The target is the bacterial nitrogen fixation protein NifQ.

Target sequence: MSALHLSRPLLNAEQVWLASSHGLPNDRWLARMLASQRFGHSALPDGLGLTPADFEVLLQRHFPGLGQAPGAVLPAASHRRDDCQALEQLLLSHRAGNDPSETWMASILAHGCLGGDHLWYDLGLWSRDDLSALLASNFPALAEQNRFNMKWKKFLYRLLCAGRYCRSPSCQDCIEFSECFGPES

Starting nanobody, numbered sequentially along the chain: ELQLVESGGGLVQAGGSLTVSCAASGFTSSVNAMGWSRQAPGKERELVAMITYIGGAFYADTVEGRFTISRDNAKNTLYLQMNSLKPEDTAMYYCVAVIFRLGPYTFDYDEYWGQGTQVTVSG

The predicted pose of the binder on its target:
Amino acid sequence: MSALHLSRPLLNAEQVWLASSHGLPNDRWLARMLASQRFGHSALPDGLGLTPADFEVLLQRHFPGLGQAPGAVLPAASHRRDDCQALEQLLLSHRAGNDPSETWMASILAHGCLGGDHLWYDLGLWSRDDLSALLASNFPALAEQNRFNMKWKKFLYRLLCAGRYCRSPSCQDCIEFSECFGPES
Amino acid sequence: ELQLVESGGGLVQAGGSLTVSCAASGFTSSVNAMGWSRQAPGKERELVAMITYIGGAFYADTVEGRFTISRDNAKNTLYLQMNSLKPEDTAMYYCVAVIFRLGPYTFDYDEYWGQGTQVTVSG
């Protein structure tokens, strides 16, 4: 599956978030993630996987037009798994360095990787192209390295296993190679 | 209880102008954004314009340049000035208010709707 079937309610929700936005590059993808979460089309935890403090700052930066939201009372953050921490560090080490939202995006992507489907779908993005554009903007070195169009979760986990960020057993313990390293489609 | 009451709809000739208004009462201090959605017969509702409490405004492409949204915070009244009206603008126009809330496991918003006011553009 390479794209979500878009309904009018989903499109309207994106527009509510974008009406409040500041015109920053990540606003569109954040609005899609939030709109998708409203309709159950996301595997991300509450607050997109961020701490309550970070999520509040993200909202103030990217959606200032809705004014001061009441202080968010998010559930206590679930404990992070070691996979999530290592994935986040991998992403951070490849950030473009152009915008502070890249650090939040690293954490969001890492949490999406814990889901069971395509990364763009688990994030609540609307297509693989959304994810490719997001990665090219925030983590261009990773986007360049995946020019063979591997499935994004499997590309990231392969780097984790082969590289300095892997805390798991060897690559032989990872998911079946043919399913991991095939093209997305 | 938040209540939204629209008024000012009516029949107008193509090329004409009309202002609709929405009076808000109740929990108005909790409202983060207000806007207008329209629904033509047999169509889904379309968000037409929205204004945030701090003054940012959004317009659908189909109305940009012709419609202006404004809010009188002292009167808790929302306005939509519609100029250069076309037959395609014929619809029931609904006032919508957005209140941020947190569900048990999500950051989200609730929408509150008025009963609507009919705008008919002949021509």
């Amino acid at each position: 599956m390479s794209a979500l079937h878009l309904s009018r309610p989903l499109l309207n929700a994106e527009q509510v978030w974008l009406a409040s936005s500041h015109g920053l590059p990540n606003d569109r993808w954040l609005a899609r993630m939030l709109a998708s979460q409203r309709f159950g089309h996301s595997a991300l935890p509450d607050g997109l996987g961020l701490t309550p403090a970070d999520f509040e700052v993200l909202l103030q930066r990217h959606f200032p037009g809705l004014g001061q939201a009441p202080g968010a009372v998010l559930p206590a953050a679930s404990h992070r798994r070691d996979d999530c921490q290592a994935l986040e560090q991998l992403l951070l080490s490849h950030r473009a360095g152009n915008d502070p939202s890249e650090t939040w995006m690293a954490s969001i992507l890492a949490h999406g990787c814990l889901g069971g489907d395509h990364l763009w779908y688990d994030l609540g993005l609307w297509s693989r192209d959304d994810l490719s554009a997001l990665l090219a903007s925030n983590f261009p070195a990773l986007a360049e390295q995946n020019r063979f169009n591997m499935k994004w979760k499997k590309f990231l986990y392969r780097l984790l296993c082969a590289g300095r960020y892997c805390r798991s057993p060897s690559c032989q313990d990872c998911i079946e190679f043919s399913e991991c390293f095939g093209p997305e489609s | 209880e938040l209540q939204l009451v629209e008024s000012g709809g009516g029949l107008v000739q193509a090329g004409g102008s009309l202002t609709v208004s929405c009076a808000a009462s109740g929990f108005t201090s909790s409202v983060n954004a207000m806007g207008w959605s329209r629904q033509a017969p047999g169509k889904e509702r379309e968000l037409v314009a929205m204004i945030t409490y701090i003054g940012g405004a959004f317009y659908a492409d189909t109305v940009e340049g012709r419609f202006t949204i404004s809010r009188d915070n002292a009167k808790n009244t929302l306005y939509l000035q519609m100029n250069s009206l076309k037959p395609e603008d014929t619809a029931m126009y609904y006032c919508v208010a957005v209140i941020f809330r947190l569900g048990p496991y999500t950051f989200d918003y609730d929408e509150y709707w008025g009963q609507g006011t009919q705008v008919t553009v002949s021509g």

All structures here, and all verdicts on whether binding rises, falls or holds steady, are computed rather than measured.

## Variant 1: Tyr109→Thr

Q: Binder Tyr109, in CDR3, rests against target Val16, Trp17 and Arg38, and its backbone hydrogen-bonds to that arginine. If we swap in Tyr109→Thr, does the binder hold onto the target any differently?

A: Yes, it is predicted to lose hold. No reliable bound arrangement emerges, so the new contacts are unknown. Threonine is probably too small to cover the surface that the ring spans. The starting design stays.

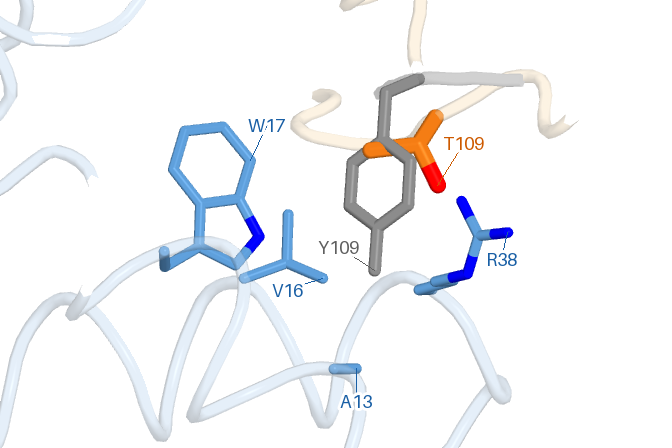
Tyr109→Thr laid onto the earlier design's pose, with the old side chain gray, the new one orange and target Ala13, Val16, Trp17 and Arg38 blue. The close-ups each come from a single predicted structure, whose polar contacts are dashed; the text goes by what most predictions agree on, which may be fewer bonds.

## Variant 2: Thr52→Met

Q: Binder Thr52, in CDR2, touches target Gly65. Is binding increased, decreased or unchanged by Thr52→Met?

A: Essentially unchanged, as modelled. Methionine keeps that contact and reaches target Ala19 and Ser20, while binder Phe100 picks up target Val16. The extra contact may only repay the cost of ordering a flexible side chain. Thr52 stays.

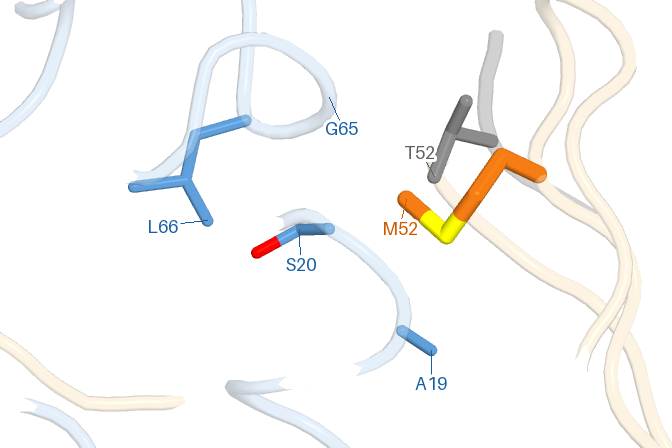
Thr52→Met beside target Ala19, Ser20, Gly65 and Leu66.

## Variant 3: Phe58→Ser

Q: Binder Phe58, in CDR2, lies against Gln15 and Ala19 on a target helix. With Phe58→Ser, is binding tightened or loosened?

A: Tightened, by the look of the prediction. Serine touches only Ala19. Nearby, binder Thr52 gains target Ala19 and binder Met50 loses target Val16. Removing a rigid, bulky ring may let CDR2 settle more comfortably against the helix. This becomes the best design so far.

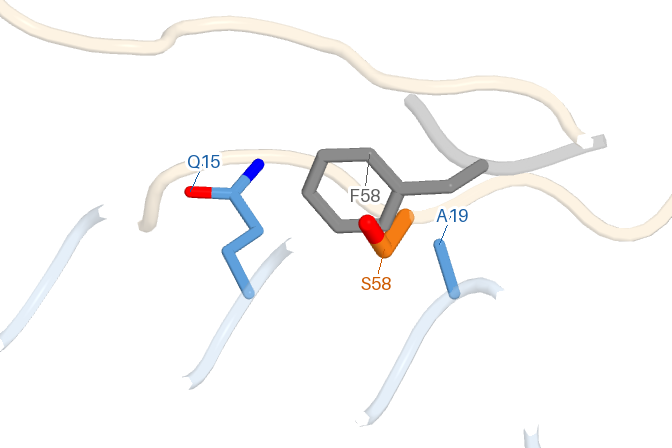
Phe58→Ser beside target Gln15 and Ala19.

## Variant 4: Tyr105→Thr

Q: In the design carrying Ser58, CDR3 residue Tyr105 only grazes target Asp46. Is binding gained or reduced with Tyr105→Thr?

A: Neither; predicted binding is about the same. Threonine makes the same marginal contact, which suggests that the ring contributes little in this arrangement of the loop. The substitution is not kept.

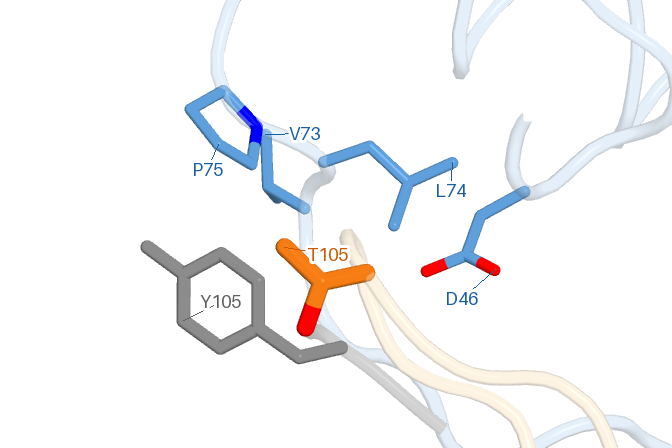
Tyr105→Thr with target Asp46, Val73, Leu74 and Pro75.

## Variant 5: Phe100→Met

Q: Binder Phe100, in CDR3, sits among target Val16, Trp17 and Leu66. Quick check on Phe100→Met: gain, loss or wash?

A: A large predicted loss. The variant cannot be placed on the target with confidence. Methionine is also hydrophobic, so the likely missing ingredient is shape: a broad, rigid ring can bridge these nonpolar side chains in a way that a thin, flexible chain may not. Phe100 stays.

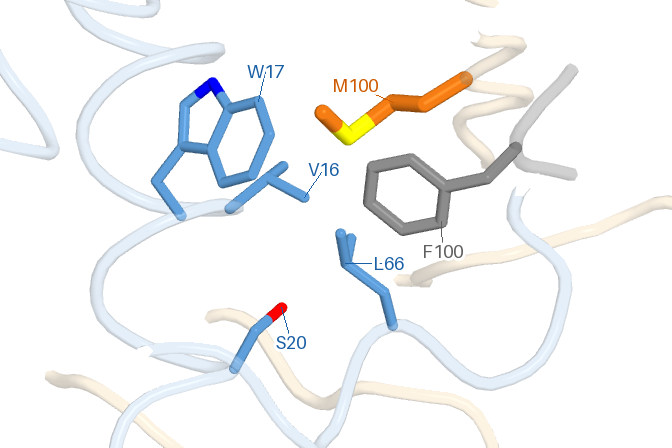
Phe100→Met with target Val16, Trp17, Ser20 and Leu66.

## Variant 6: Gly103→Phe

Q: Binder Gly103, in CDR3, has no lasting contact with the target. Does the binder hold on any differently with Gly103→Phe?

A: Not really; the computed hold is much as before. The new ring just brushes target Val73 and presumably remains mostly in solvent, where hydrophobic bulk earns little. Gly103 is retained.

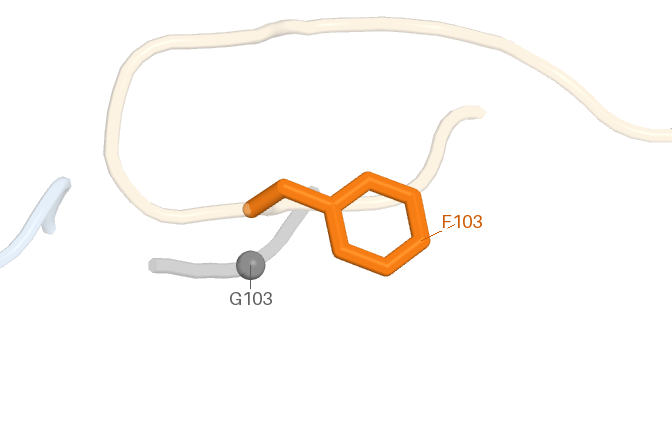
Gly103→Phe, with no target residue near enough to be drawn.

## Variant 7: Tyr105→Phe

Q: Binder Tyr105 makes only glancing contact with target Asp46. How should the effect of Tyr105→Phe on binding be classified: increased, decreased or unchanged?

A: About unchanged in the prediction. Phenylalanine skims Asp46 too, so the hydroxyl seems dispensable. Binder Leu102 gains target Ala69 and binder Tyr109 gains target Ala13, without evident benefit. Tyr105 stays.

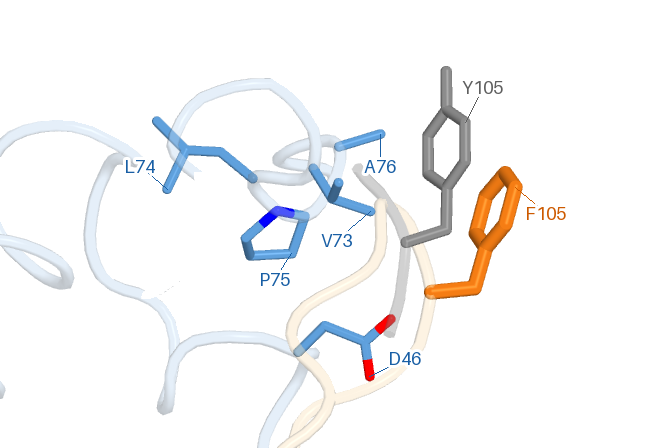
Tyr105→Phe with target Asp46, Val73, Leu74, Pro75 and Ala76.

## Variant 8: Glu111→Gly

Q: Binder Glu111, late in CDR3, makes no persistent contact with the target. With Glu111→Gly, is binding tightened or loosened?

A: Loosened, according to the prediction. Glycine makes no steady contact either, but other binder residues shift. Asn32 loses its hydrogen bond to target Leu66, Phe100 leaves target Trp17, and Asp108 no longer presses against target Arg38. A new hydrogen bond from binder Ser58 to the backbone of target Gln15 does not compensate. Glycine may make CDR3 too flexible to present its contact residues well, and Glu111 is kept.

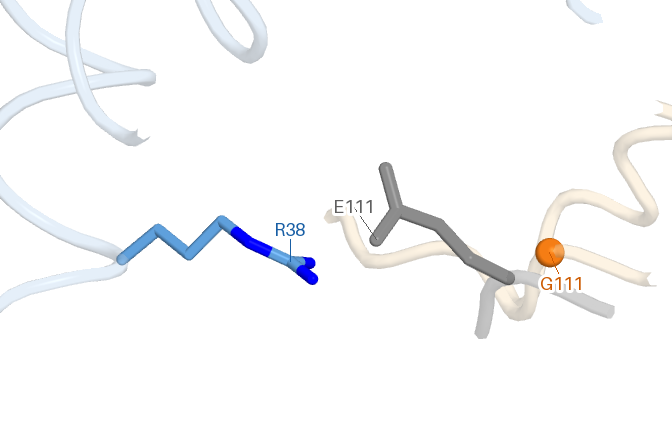
Glu111→Gly with target Arg38.

## Variant 9: Tyr109→Phe

Q: In the best design so far, Tyr109 touches target Val16 and Arg38, hydrogen-bonding to the arginine through both backbone and side chain. Is binding gained or reduced with Tyr109→Phe?

A: Reduced, as modelled. Phenylalanine keeps both neighbours and the backbone bond, and adds target Ala13, but it has no hydroxyl to offer Arg38. A ring of the same size probably provides too little in exchange for that bond. Tyr109 stays.

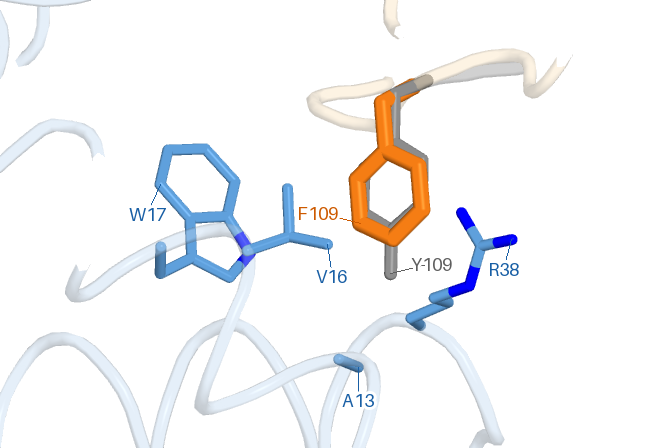
Tyr109→Phe beside target Ala13, Val16, Trp17 and Arg38.

## Variant 10: Tyr109→Trp

Q: Binder Tyr109 still leans on target Val16 and Arg38 and hydrogen-bonds to the latter. Is Tyr109→Trp a gain, a loss or a wash?

A: A predicted wash. Tryptophan covers target Ala13, Val16 and Arg38 without the hydrogen bonds. Binder Ser58 gains a bond to the backbone of target Gln15 and binder Pro104 meets target Val73, while packing is lost between binder Phe100 and target Trp17 and between binder Asp108 and target Arg38. The larger ring and the new contacts may offset the losses. Tyr109 remains.

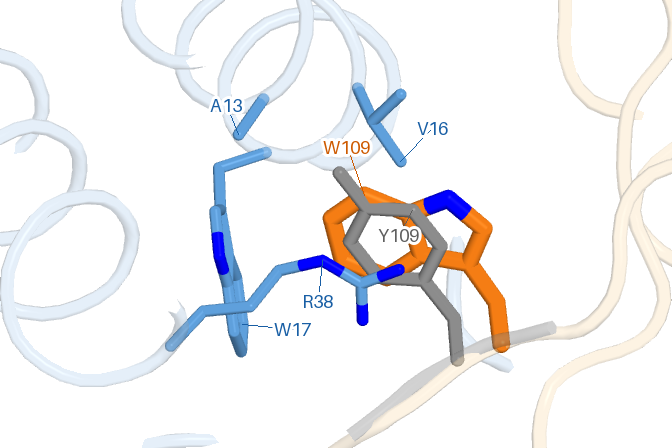
Tyr109→Trp beside target Ala13, Val16, Trp17 and Arg38.

## Variant 11: Asn32→Gln

Q: Binder Asn32, in CDR1, hydrogen-bonds to the backbone of target Leu66. If we swap in Asn32→Gln, does the hold change?

A: Not really; it is expected to be much the same. The longer amide gives up the bond and lightly brushes target Gly65, Leu66 and Gln68, while binder Leu102 gains target Ala69. That hydrogen bond appears to be worth little on its own. The substitution is set aside.

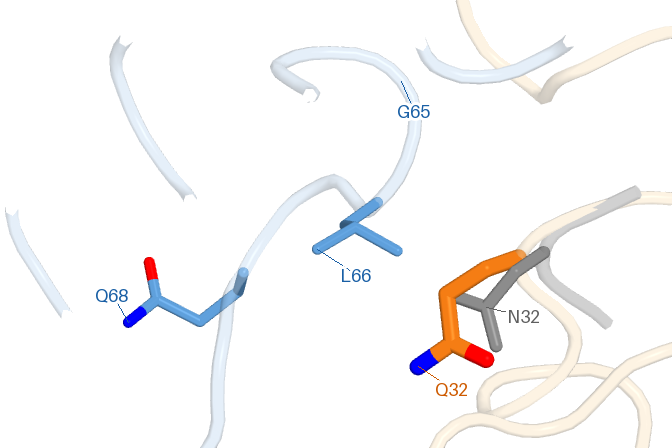
Asn32→Gln near target Gly65, Leu66 and Gln68.

## Variant 12: Tyr109→Asp

Q: Binder Tyr109 contacts target Val16 and its hydrogen-bond partner, the positively charged target Arg38. Is binding increased, decreased or unchanged by Tyr109→Asp?

A: Sharply decreased in the prediction, with no trustworthy bound pose. Aspartate could in principle pair with arginine, but it is short, costly to strip of water and poorly suited to a valine neighbour. Opposite charge apparently cannot replace a large aromatic surface here. Tyr109 stays.

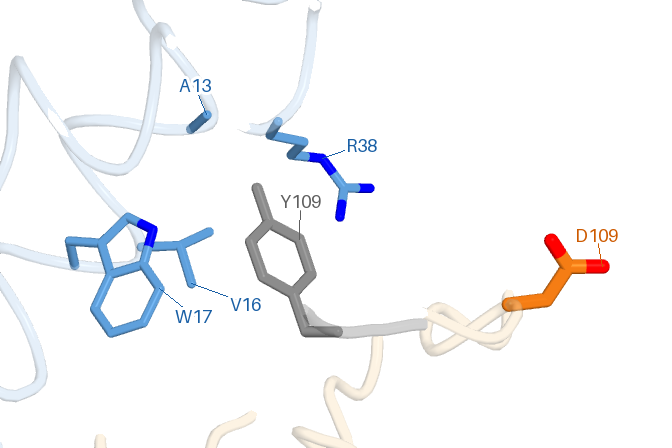
Tyr109→Asp laid onto the earlier design's pose, with target Ala13, Val16, Trp17 and Arg38.

## Variant 13: Ser58→Gln

Q: Binder Ser58, in CDR2, touches target Ala19. With Ser58→Gln, is binding tightened or loosened?

A: Seemingly neither, as computed. Glutamine keeps Ala19 and extends to target Leu18. Since it matches serine, which outdoes phenylalanine, the position seems to accept a longer side chain if it is polar and flexible. Ser58 is retained.

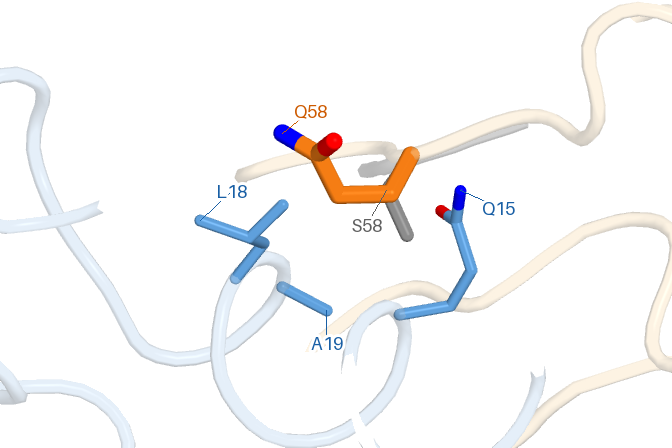
Ser58→Gln beside target Gln15, Leu18 and Ala19.

## Variant 14: Phe107→Val

Q: Binder Phe107, in CDR3, lies against target Phe55, Leu59 and Pro70. Is binding gained or reduced with Phe107→Val?

A: Gained, by a large predicted margin. Valine leaves Pro70 and nestles among target Trp17, Leu34, Phe55 and Leu59. Binder Leu102 moves from target Pro70 to Leu66 and Ala69, binder Ser58 bonds to the backbone of target Gln15, and binder Asp108 loses its packing against target Arg38. The compact, branched side chain probably enters a hydrophobic pocket between helices that the ring fits poorly. This is now the best design so far, carrying Ser58 and Val107.

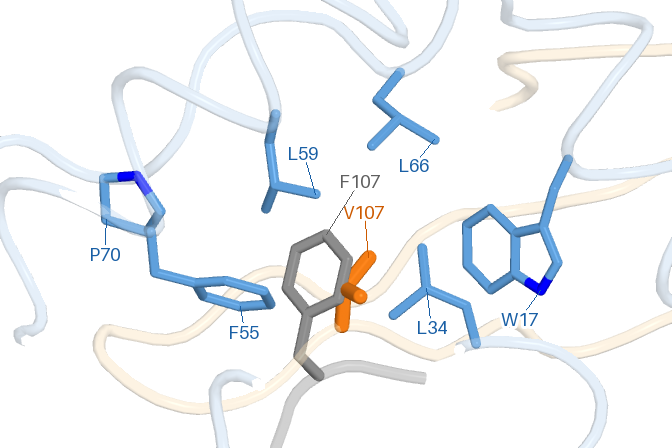
Phe107→Val among target Trp17, Leu34, Phe55, Leu59, Leu66 and Pro70.

## Variant 15: Tyr53→Arg

Q: Binder Tyr53, in CDR2, lies over target Gly65 and Gly67. Quick check on Tyr53→Arg: gain, loss or wash?

A: A wash, as modelled. Arginine finds no stable partner on the target, which suggests that the ring's contact with these glycines adds little. Tyr53 stays.

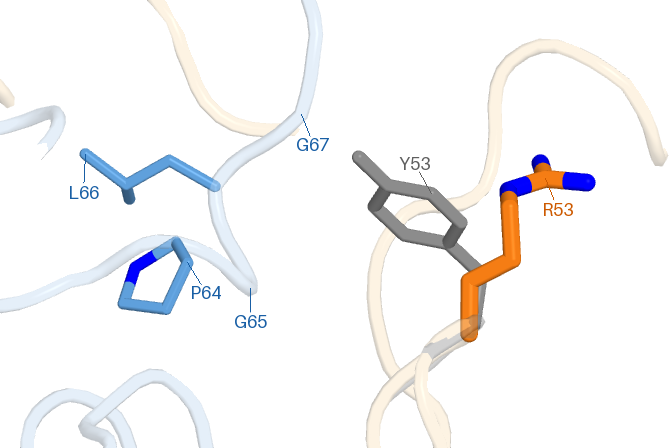
Tyr53→Arg with target Pro64, Gly65, Leu66 and Gly67.

## Variant 16: Val107→Leu

Q: Binder Val107 is surrounded by target Trp17, Leu34, Phe55 and Leu59. If we swap in Val107→Leu, does the binder hold on any differently?

A: Yes, its predicted hold is far weaker. Leucine keeps the other pocket contacts but misses Leu34. Binder Tyr105 also loses its backbone hydrogen bond with target Gly47, and binder Thr106 comes away from target Asp46. Like phenylalanine, leucine may be too long to seat fully, lifting the adjoining stretch of CDR3. Val107 is kept.

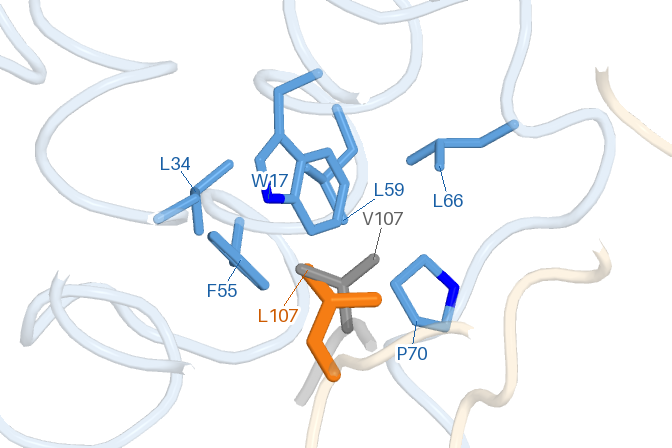
Val107→Leu among target Trp17, Leu34, Phe55, Leu59, Leu66 and Pro70.

## Variant 17: Tyr105→Ile

Q: With Val107 in the binder, Tyr105 now rests on target Asp46 and Pro52 and shares a backbone-to-backbone hydrogen bond with target Gly47. Is binding increased, decreased or unchanged by Tyr105→Ile?

A: Increased, in the prediction. Isoleucine has the same partners and the same bond, so the contacts do not explain the gain. Its β-branched side chain may favor the extended backbone shape that pairs with the target loop. Threonine is also β-branched, but its neutral result comes from a design in which this position hardly meets the target. Ile105 joins the best design so far.

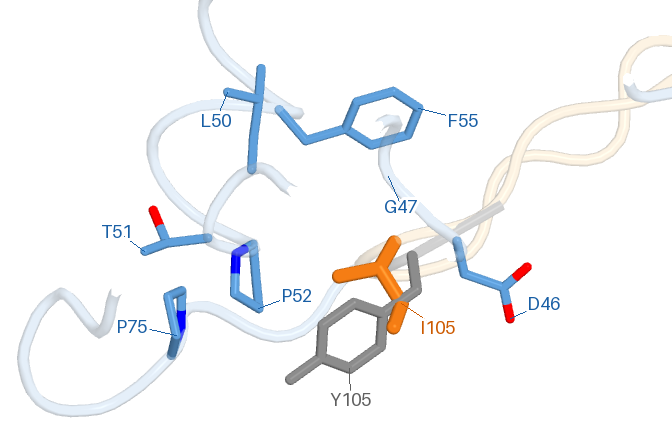
Tyr105→Ile with target Asp46, Gly47, Leu50, Thr51, Pro52, Phe55 and Pro75.

## Variant 18: Ile105→Val

Q: Binder Ile105 touches target Asp46 and Pro52, and its backbone bonds to that of target Gly47. With Ile105→Val, is binding tightened or loosened?

A: Neither, by the look of the prediction. Valine preserves these interactions and also sits against Gly47. This fits the idea that a nonpolar, β-branched shape matters more here than isoleucine's extra carbon. Ile105 stays.

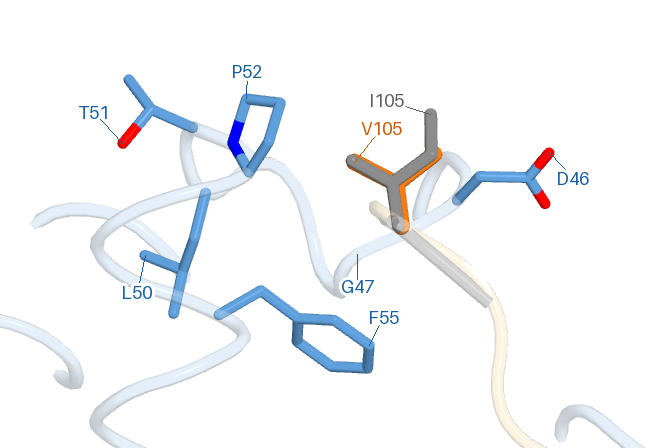
Ile105→Val with target Asp46, Gly47, Leu50, Thr51, Pro52 and Phe55.

## The overall design and the target's preferences

The best design overall carries Phe58→Ser, Phe107→Val and Tyr105→Ile. Its interface is modelled with confidence, and it is predicted to bind far better than the start.

Final sequence: ELQLVESGGGLVQAGGSLTVSCAASGFTSSVNAMGWSRQAPGKERELVAMITYIGGASYADTVEGRFTISRDNAKNTLYLQMNSLKPEDTAMYYCVAVIFRLGPITVDYDEYWGQGTQVTVSG

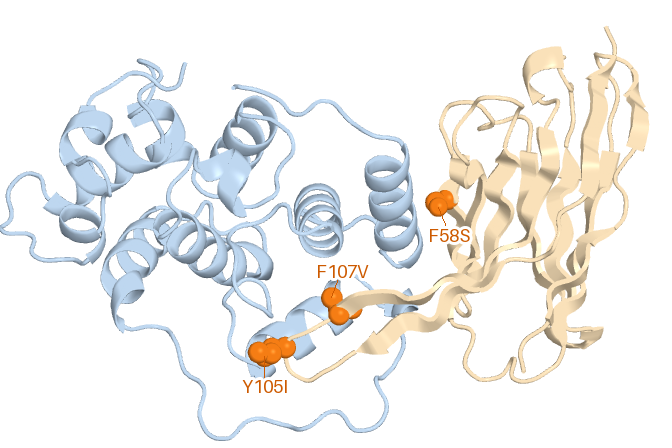
The whole final complex, with the target pale blue, the binder pale orange and the side chains that differ from the start as orange spheres.

The predictions favor a binder whose CDR3 carries the interface. Position 107 does best with valine, a small hydrophobic side chain for the pocket formed by target Trp17, Leu34, Phe55 and Leu59. With that in place, position 105 favors isoleucine or valine beside target Asp46 and Pro52, with its backbone bonded to target Gly47. Position 100 favors the phenylalanine ring across target Val16, Trp17 and Leu66. Position 109 favors tyrosine or tryptophan against target Val16 and Arg38, and binder Asp108 forms a salt bridge with the same arginine.

Outside CDR3, the predictions favor a polar residue such as serine or glutamine at binder position 58, facing target Ala19. Binder positions 32, 52, 53 and, within CDR3, 103 each tolerate the one substitution tried. Framework residues 44 to 47 meet target Arg8, Asn12 and Gln15, though their importance is untested.

The predictions argue against leucine or phenylalanine at binder position 107, methionine at 100, phenylalanine at 58, and threonine, phenylalanine or especially aspartate at 109. They also disfavor glycine at 111, where a residue with no steady target contact may still help hold the binding loop in shape.